The target is the eukaryotic 13 kDa ribonucleoprotein-associated protein.

Target sequence: MSAQPNPKAFPLANAQLTNQILDLIQQAQHYKQLKKGANEATKTLNRGICEFIVMTADVEPIEIVLHLPLLCEDKNVPYVFLPSKTALGRACGVSRPVIAASVTTNEARELNAQIQAVKNEIEKLLI

Starting nanobody, numbered sequentially along its chain: EVQLVESGGGLVQAGGSLRLSCVASGIIVSTRKLAWYRQPPGNERDWVATIEGDTLKYADSVKGRFTVSRDNAKNTLYLQMNSLEPEDTATYYCWDYRERIWGQGTLVTVSS

Here is the predicted structure of the unmutated complex.
């Protein structure tokens, strides 16, 4: 009994990319380069400090995050859906589900190479 | 209600040609960023081509063989596929980036 992903949650990261992103999100939380939630993600996009956006495919209703793909397209920011809001919450360091998150810019941080690698993988899914 | 309906798929020998159609309702094709994707059997959906305004982009694997076009009077997106190869076998889908909706797909089988 497994739910099929919402077809609007496209693109959906495969297992390898999901693990890579969740690992990066844990590090981004530690370096204070993470904003959690759809409202905070929206703010980072409008402020121009967002490197990429993740959302989750199992949020219901999915429409509560669907303004983010549109805003990402407008701002030329990569975005991707992950399968599990519970897994994203855990990676974000909280005990509740997280339905969206933003990894933010920091010019002088060692995460830059990992962030760029993730952005490159996401961009292959977004054309 | 937005709908996209693909058609034109079928069985064709390698080297042959097909034209796929994606008839839209609830949107105006000329105003939208639209794409063709394909899903080979047992694999993930792969990007094929995108049209936005006058800009056309193609995957490297189809450049020179596939052409995207529109007929605004019929509100229809086309994919002309020439010099087909067995690797082109897939279900082909159209996608509207704004509405985030797929068509039902049309199967193309290329035999050697």
């Amino acid at each position: 009994m497994s739910a099929q992903p919402n077809p609007k949650a496209f693109p959906l990261a495969n297992a390898q990319l999901t693990n890579q992103i969740l690992d990066l999100i844990q590090q981004a939380q530690h370096y204070k380069q993470l904003k959690k939630g759809a409202n905070e993600a929206t703010k980072t996009l409008n402020r121009g400090i967002c490197e990429f956006i993740v959302m989750t495919a199992d949020v219901e209703p999915i429409e509560i995050v669907l303004h983010l793909p549109l805003l990402c397209e407008d701002k030329n920011v990569p975005y991707v859906f992950l399968p599990s809001k519970t897994a994203l919450g855990r990676a974000c360091g909280v005990s509740r589900p997280v339905i969206a998150a933003s990894v933010t810019t920091n010019e002088a941080r060692e995460l830059n190479a990992q962030i760029q690698a993730v952005k490159n993988e996401i961009e292959k899914l977004l054309i | 209600e937005v709908q996209l309906v693909e058609s034109g798929g079928g069985l064709v020998q390698a080297g042959g040609s097909l034209r796929l159609s994606c008839v839209a309702s609830g949107i105006i094709v000329s105003t939208r960023k639209l794409a063709w994707y394909r899903q080979p059997p047992g694999n993930e959906r792969d990007w094929v081509a995108t049209i936005e305004g006058d800009t056309l982009k193609y995957a490297d694997s189809v450049k020179g063989r596939f052409t995207v076009s529109r007929d605004n009077a019929k509100n229809t997106l086309y994919l002309q596929m020439n010099s087909l190869e067995p690797e082109d076998t897939a279900t082909y889908y159209c996608w509207d980036y704004r509405e985030r909706i797929w068509g039902q797909g049309t199967l193309v089988t290329v035999s050697s």

Nothing here is measured in a laboratory: structures and outcomes alike are computed predictions.

## Step 1: W95Y

With W95Y, the binder is predicted to end up binding far worse than its parent, the starting design. Trp95 in CDR3 rests against target Phe10, whereas the tyrosine variant cannot be placed reliably on the target. The smaller ring may fail to fill the space the indole occupies. Trp95 stays.

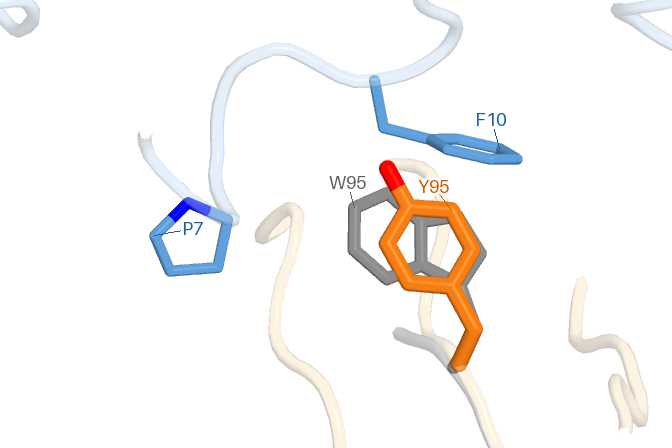
W95Y near target Pro7 and Phe10, with the old side chain gray, the new one orange and target residues blue. In every panel, a dashed line is a polar contact in that particular model; a bond that most other predictions lack is treated as absent in the text.

## Step 2: Y97N

The predicted effect of Y97N on binding, judged against the parent, is an improvement. Tyr97 in CDR3 only grazes target Ile127, while Asn97 hydrogen-bonds to target Glu73. A short amide donor appears well matched to that carboxylate. Binder Tyr37 also gains packing against target Ile127, and binder Arg100 against target Leu66. This variant becomes the parent.

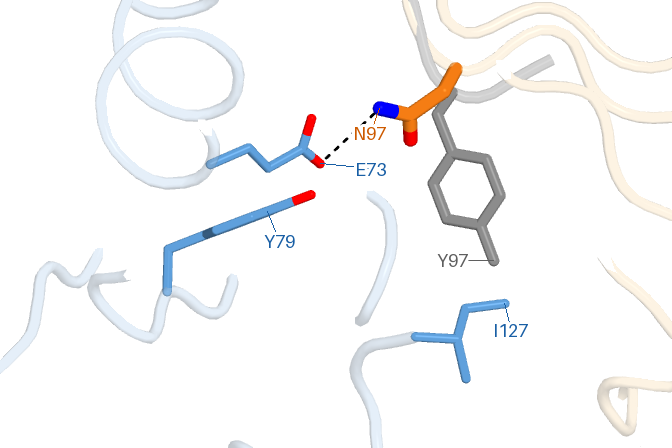
Y97N with target Glu73, Tyr79 and Ile127.

## Step 3: T50L, E52K, R98Q, I101N

Together, T50L, E52K, R98Q and I101N are predicted to enhance affinity over the parent. In CDR2, position 50 loses a faint contact with target Ile127, and position 52 has no lasting contact before or after. In CDR3, Gln98 brushes target Leu70 as the arginine did, and position 101 gives up a light touch on target Lys8.

The new contacts lie elsewhere: binder Lys33 packs against target Ile127, and the backbone of binder Glu99 hydrogen-bonds to target Lys8. The benefit may be indirect, and no single mutation can be credited. All four are carried forward.

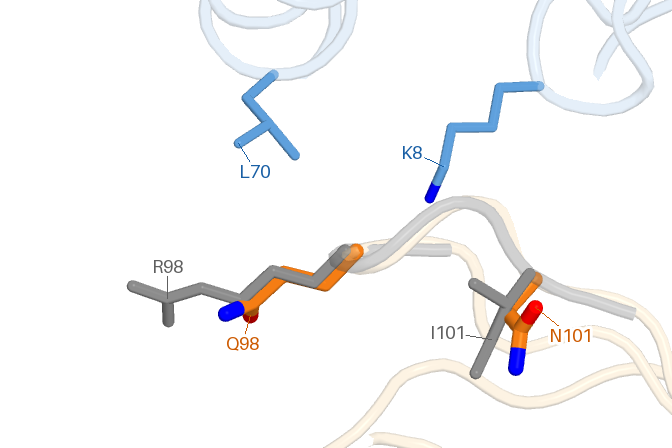
I101N and R98Q with target Lys8 and Leu70.

## Step 4: Q98W

Q98W leaves the binder with far worse predicted binding. Gln98 only skims target Leu70, while Trp98 packs against it. The contacts do not explain the loss, but they show that added hydrophobic packing need not improve a design. Gln98 stays.

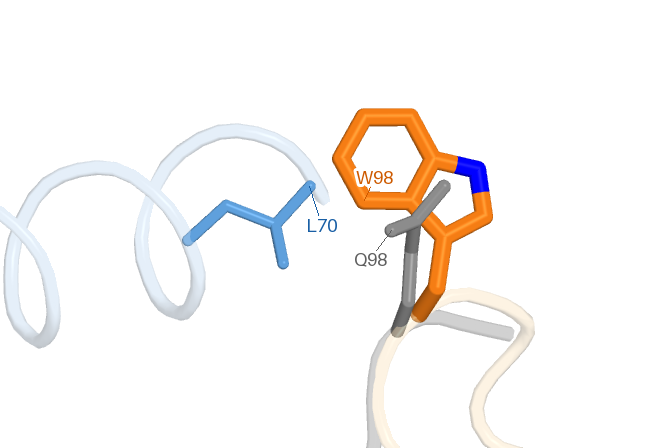
Q98W beside target Leu70.

## Step 5: K33E, A35G, N97S, R100M

The computed effect of K33E, A35G, N97S and R100M is a large reduction in binding. In the parent's CDR1, Lys33 packs against the target's C-terminal Ile127 and hydrogen-bonds to its backbone, while Ala35 just reaches it. Binder Asn97 bonds to target Glu73. Binder Arg100 hydrogen-bonds to target Tyr79 and the backbone of Lys8 and Phe10, and lies against Lys8 and Pro69.

The variant has no dependable binding geometry. Reversing a charge while altering several donors plausibly dismantles this network, though the effects cannot be separated. The parent stands.

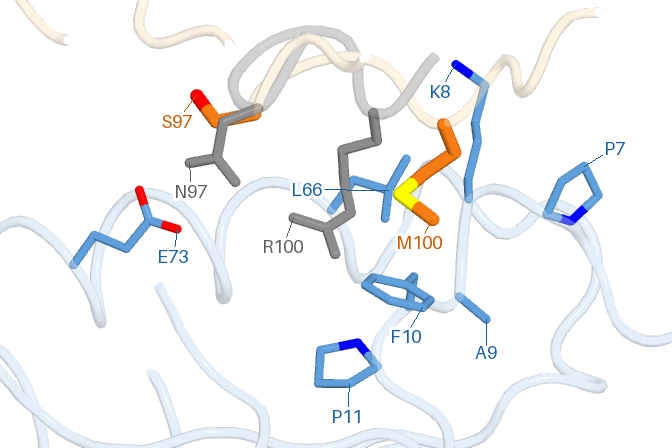
R100M and N97S laid onto the parent's pose, with target Pro7 through Pro11, Leu66 and Glu73.

## Step 6: E99T

E99T, compared with the parent, is predicted to enhance affinity. The backbone hydrogen bond from Glu99 in CDR3 to target Lys8 gives way to a glancing contact from Thr99, while binder Leu50 now packs against target Ile127. The neutral, β-branched residue may let the binder seat a little differently, since the local contacts alone do not account for the gain. This variant is the new parent.

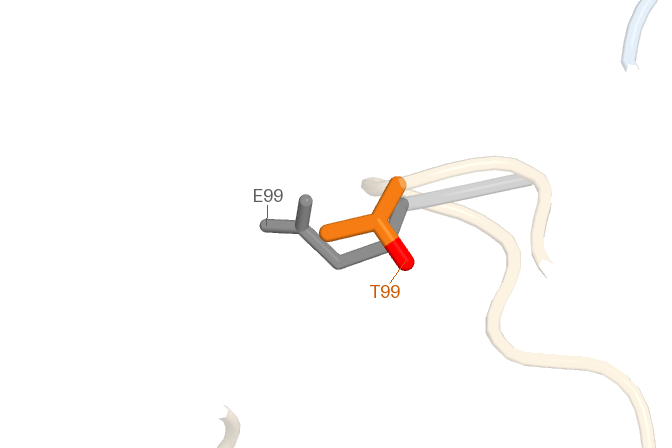
E99T, with no target residue close enough to be drawn.

## Step 7: N97F

With N97F, the binder is expected to bind far worse. Phe97 cannot keep the hydrogen bond to target Glu73 and only brushes that residue and target Leu70, Tyr79 and Leu126. Binder Lys33 leaves target Ile127 to form a salt bridge with Glu73, and binder Gln98 settles against target Leu70. These contacts seem a poor exchange for those lost. Asn97 stays.

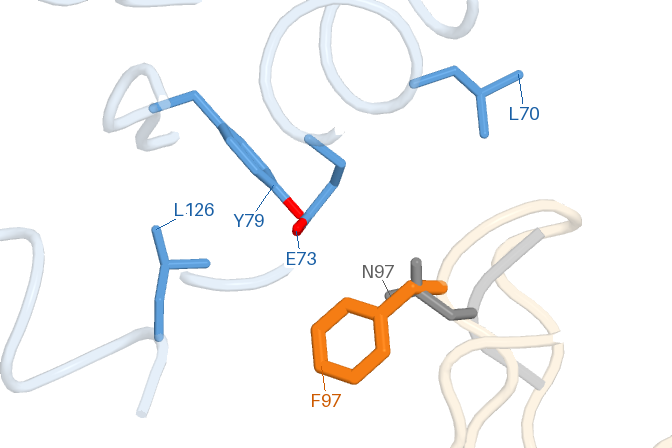
N97F with target Leu70, Glu73, Tyr79 and Leu126.

## Step 8: R100H

Judged against the parent, the predicted effect of R100H is a large reduction in binding. Arg100 in this parent hydrogen-bonds to the target backbone at Lys8 and Phe10 and packs against target Lys8, Leu66 and Pro69. With histidine, no well-defined complex emerges. The short, mostly neutral imidazole probably lacks the reach and the donors to serve both stretches of the target. Arg100 stays.

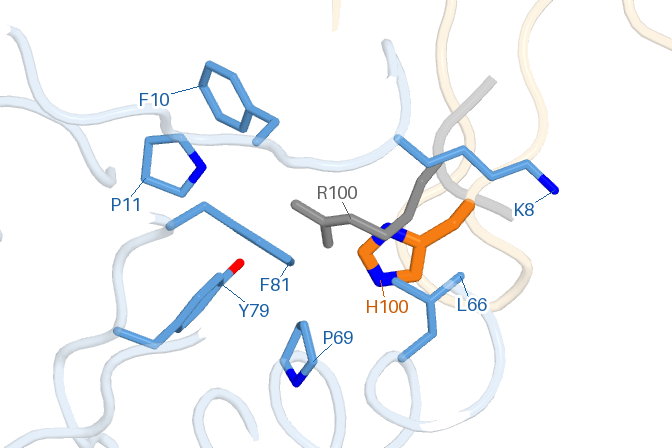
R100H with target Lys8, Phe10, Pro11, Leu66, Pro69, Tyr79 and Phe81.

## Step 9: A35P, T99G, R100L, N101R

A35P, T99G, R100L and N101R together are predicted to reduce affinity sharply. In the parent, Ala35 lightly touches target Ile127, and Thr99 and Asn101 do the same with target Lys8. The variant's placement is uncertain. Leucine cannot supply the side-chain hydrogen bonds of Arg100, but proline could also disturb the strand and glycine loosen CDR3. None is kept.

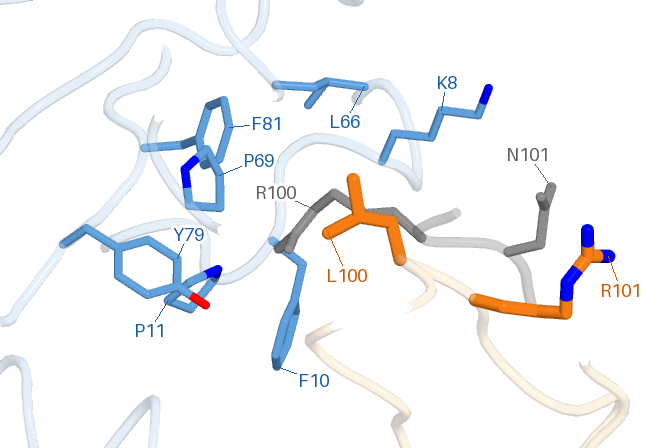
R100L and N101R with target residues including Lys8, Phe10, Leu66 and Pro69.

## Step 10: N97S

As for N97S, the binder ends up with far weaker predicted binding. Asn97 hydrogen-bonds to target Glu73, whereas Ser97 makes no persistent target contact. Serine can donate a hydrogen bond but is probably too short here. With the tyrosine and phenylalanine results, this suggests that the site needs a donor of suitable length. Asn97 stays.

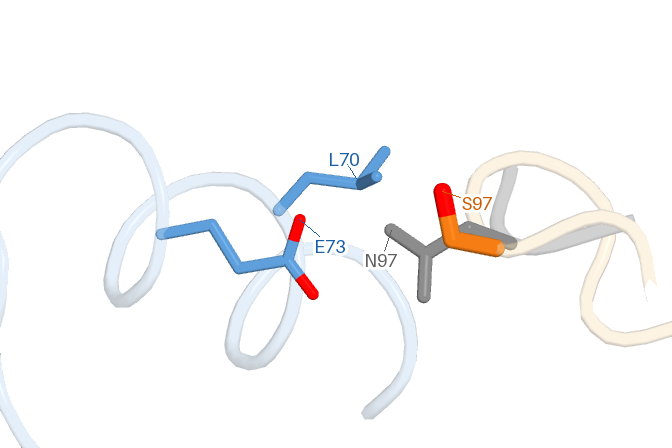
N97S with target Leu70 and Glu73.

## Step 11: L50I, W95F, R100K, N101T

The modelled effect of L50I, W95F, R100K and N101T is a steep fall in binding. The parent's Leu50 packs against target Ile127, its Trp95 now only skims target Pro7, Lys8 and Phe10, and its Asn101 grazes Lys8. Although the mutations are chemically mild, the variant finds no convincing position. Lysine keeps the charge of Arg100 without the guanidinium that can span backbone carbonyls, which is one possible cause among several. The parent stands.

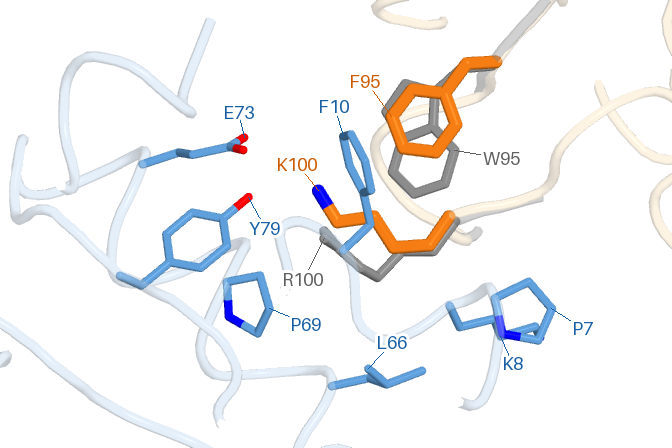
R100K and W95F laid onto the parent's pose, with target residues including Pro7, Lys8, Phe10 and Pro69.

## Step 12: N97Y, Q98V, T99Y, R100Y

With N97Y, Q98V, T99Y and R100Y, the binder is predicted to bind far worse. These mutations replace the CDR3 side chains that bond to target Glu73 and the backbone of target Lys8 and Phe10, along with the lightly engaged residues between them. No reliable complex results, perhaps because bulky rings cannot reproduce that polar geometry. All are discarded.

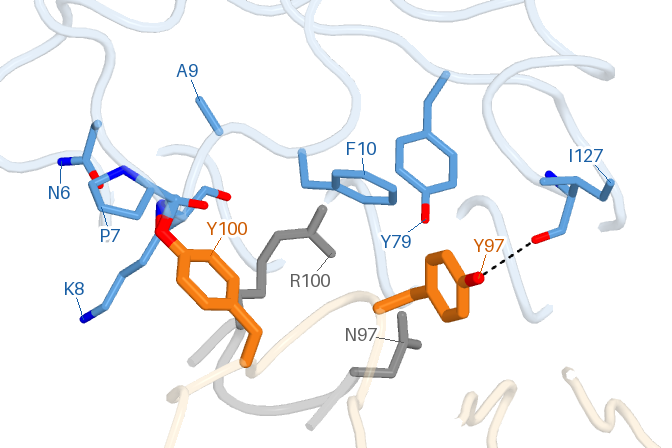
R100Y and N97Y with target Asn6 through Phe10, Tyr79 and Ile127.

## Step 13: K33R, L50T, N97Y, Q98R

The predicted effect of K33R, L50T, N97Y and Q98R is a large loss of binding. Binder positions 50, 97 and 98 revert to their starting residues, and the variant has no settled placement. Removing the Asn97 bond to target Glu73 probably contributes, as may changing Lys33 and Leu50, which both hold target Ile127. The parent is retained.

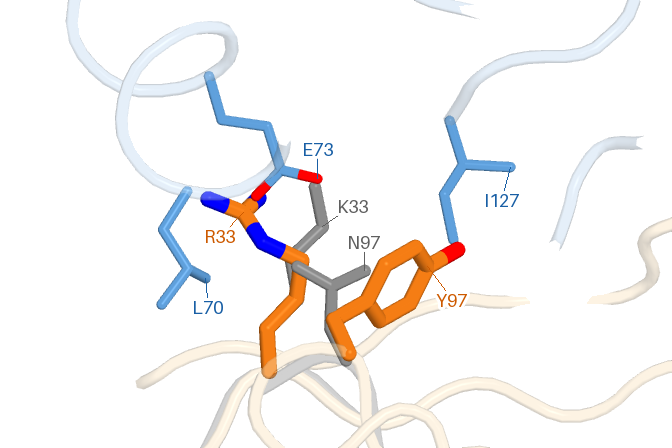
K33R and N97Y laid onto the parent's pose, with target Leu70, Glu73 and Ile127.

## Step 14: K33R, L50F, R100K, N101H

Compared with the parent, K33R, L50F, R100K and N101H are predicted to reduce affinity greatly. Binder residues facing both target Ile127 and target Lys8 change at once, and the new contacts cannot be assigned with confidence. Positions 33 and 100 remain positive, so keeping those charges appears insufficient, although the rings at 50 and 101 may share the blame. None is carried forward.

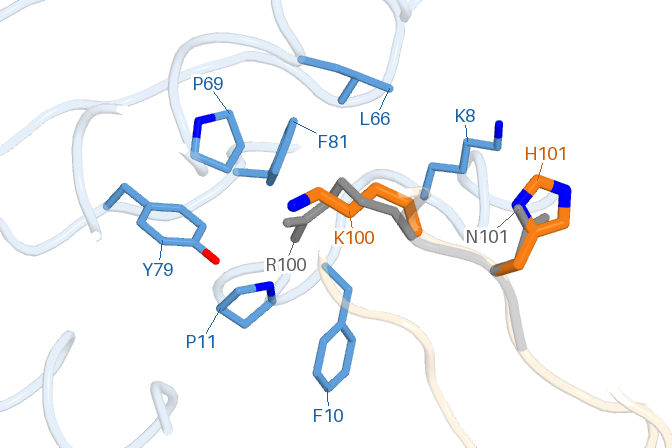
R100K and N101H laid onto the parent's pose, with target residues including Lys8, Phe10, Leu66 and Pro69.

## Step 15: N101Q

N101Q leaves the binder with worse predicted binding. Either amide at this CDR3 position only grazes target Lys8, but binder Lys33 loses its hydrogen bond to the backbone of target Ile127. The extra methylene may shift the binder enough to disturb that separate contact. Asn101 stays.

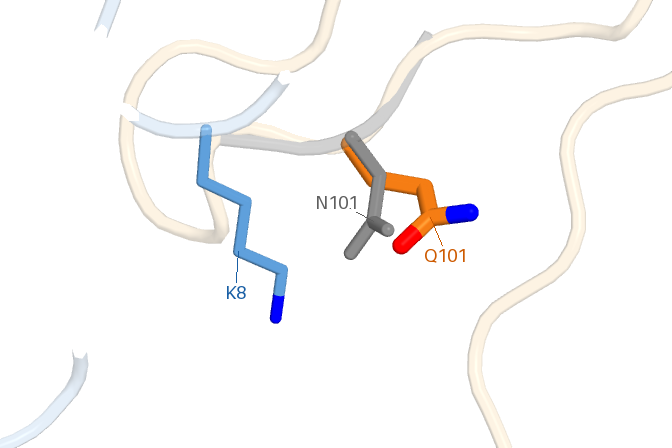
N101Q beside target Lys8.

## Step 16: L50N

The computed effect of L50N on binding is a reduction. Leu50 in CDR2 packs against target Ile127, which Asn50 hardly reaches, and binder Lys33 loses its packing there too. A polar amide is probably a poorer partner than leucine for this aliphatic side chain. Leu50 stays.

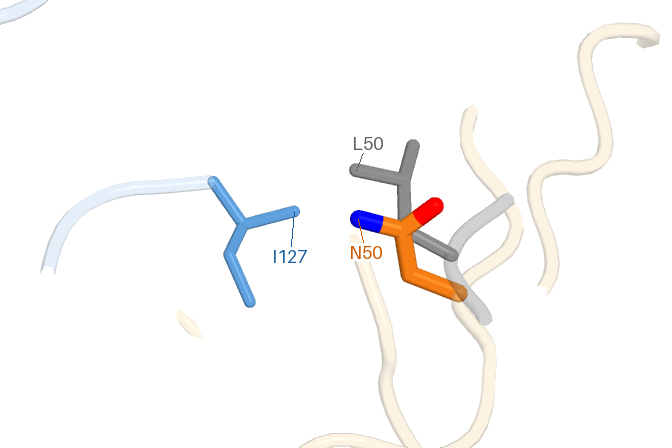
L50N beside target Ile127.

## Step 17: R100T

R100T is predicted to reduce affinity far below the parent's. Arg100 links the backbone of target Lys8 and Phe10 to the target helix bearing Leu66 and Pro69, whereas the threonine variant has no trustworthy placement. As with histidine, the likely shortfall is in reach and hydrogen bonding. Arg100 stays.

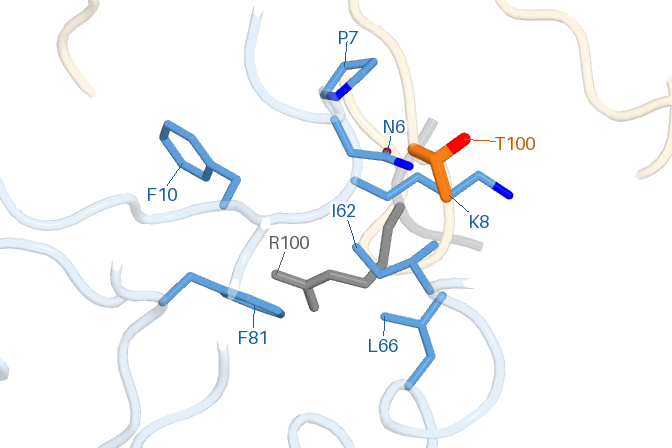
R100T laid onto the parent's pose, with target residues including Pro7, Lys8, Phe10 and Leu66.

## Step 18: K33T

With K33T, the binder is expected to end up binding far worse. Lys33 in CDR1 both lies against target Ile127 and hydrogen-bonds to its backbone, and without it the complex is poorly defined. Threonine is presumably too short to do both jobs, and it lacks a positive charge that could suit the target's C terminus. Lys33 stays.

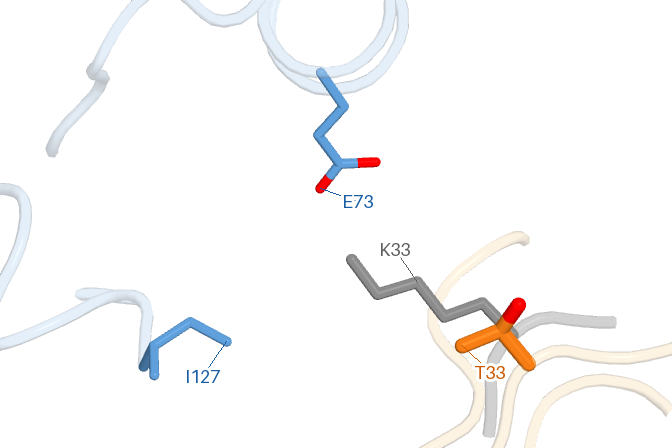
K33T with target Glu73 and Ile127.

## What the target favors

The best design overall is the parent established in step 6, carrying T50L, E52K, Y97N, R98Q, E99T and I101N. It is predicted to bind far better than the start, and its interface is modelled with confidence.

Final sequence: EVQLVESGGGLVQAGGSLRLSCVASGIIVSTRKLAWYRQPPGNERDWVALIKGDTLKYADSVKGRFTVSRDNAKNTLYLQMNSLEPEDTATYYCWDNQTRNWGQGTLVTVSS

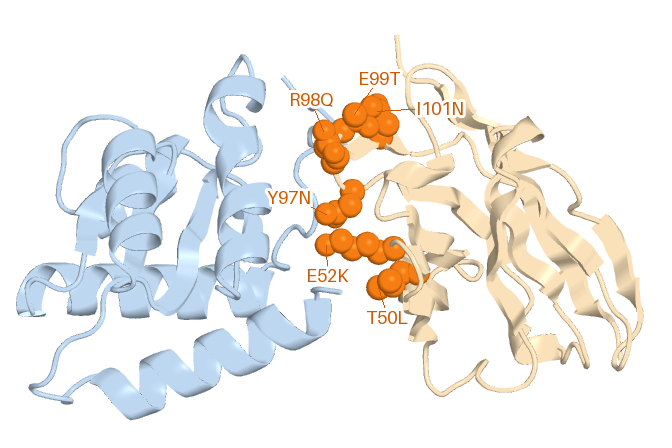
The whole final complex, with the target pale blue, the binder pale orange and side chains that differ from the start as orange spheres.

At the target's N-terminal loop, the predictions favor arginine at binder position 100, where it bonds to the backbone of target Lys8 and Phe10 and also packs against the helical Leu66 and Pro69. Framework aromatics complete this patch: binder Tyr37 and Trp102 cover target Phe10, and Trp102 also packs against target Pro7 and bonds to its backbone. Nearby, tryptophan is preferred to tyrosine at binder position 95.

Around target Ile127, they favor a largely hydrophobic cradle of binder Tyr37, Trp47 and Leu50, with Lys33 adding packing and a hydrogen bond to the target backbone. Opposite target Glu73, they favor a compact amide donor, binder Asn97. At the margins, binder Thr99 is preferred to glutamate and Asn101 to glutamine.

The predictions disfavor shorter side chains at binder positions 33 and 100, serine or an aromatic ring at 97, tryptophan at 98 and a polar amide at 50. On this target, they reward side chains whose length and hydrogen-bonding groups match the site over those that simply add bulk.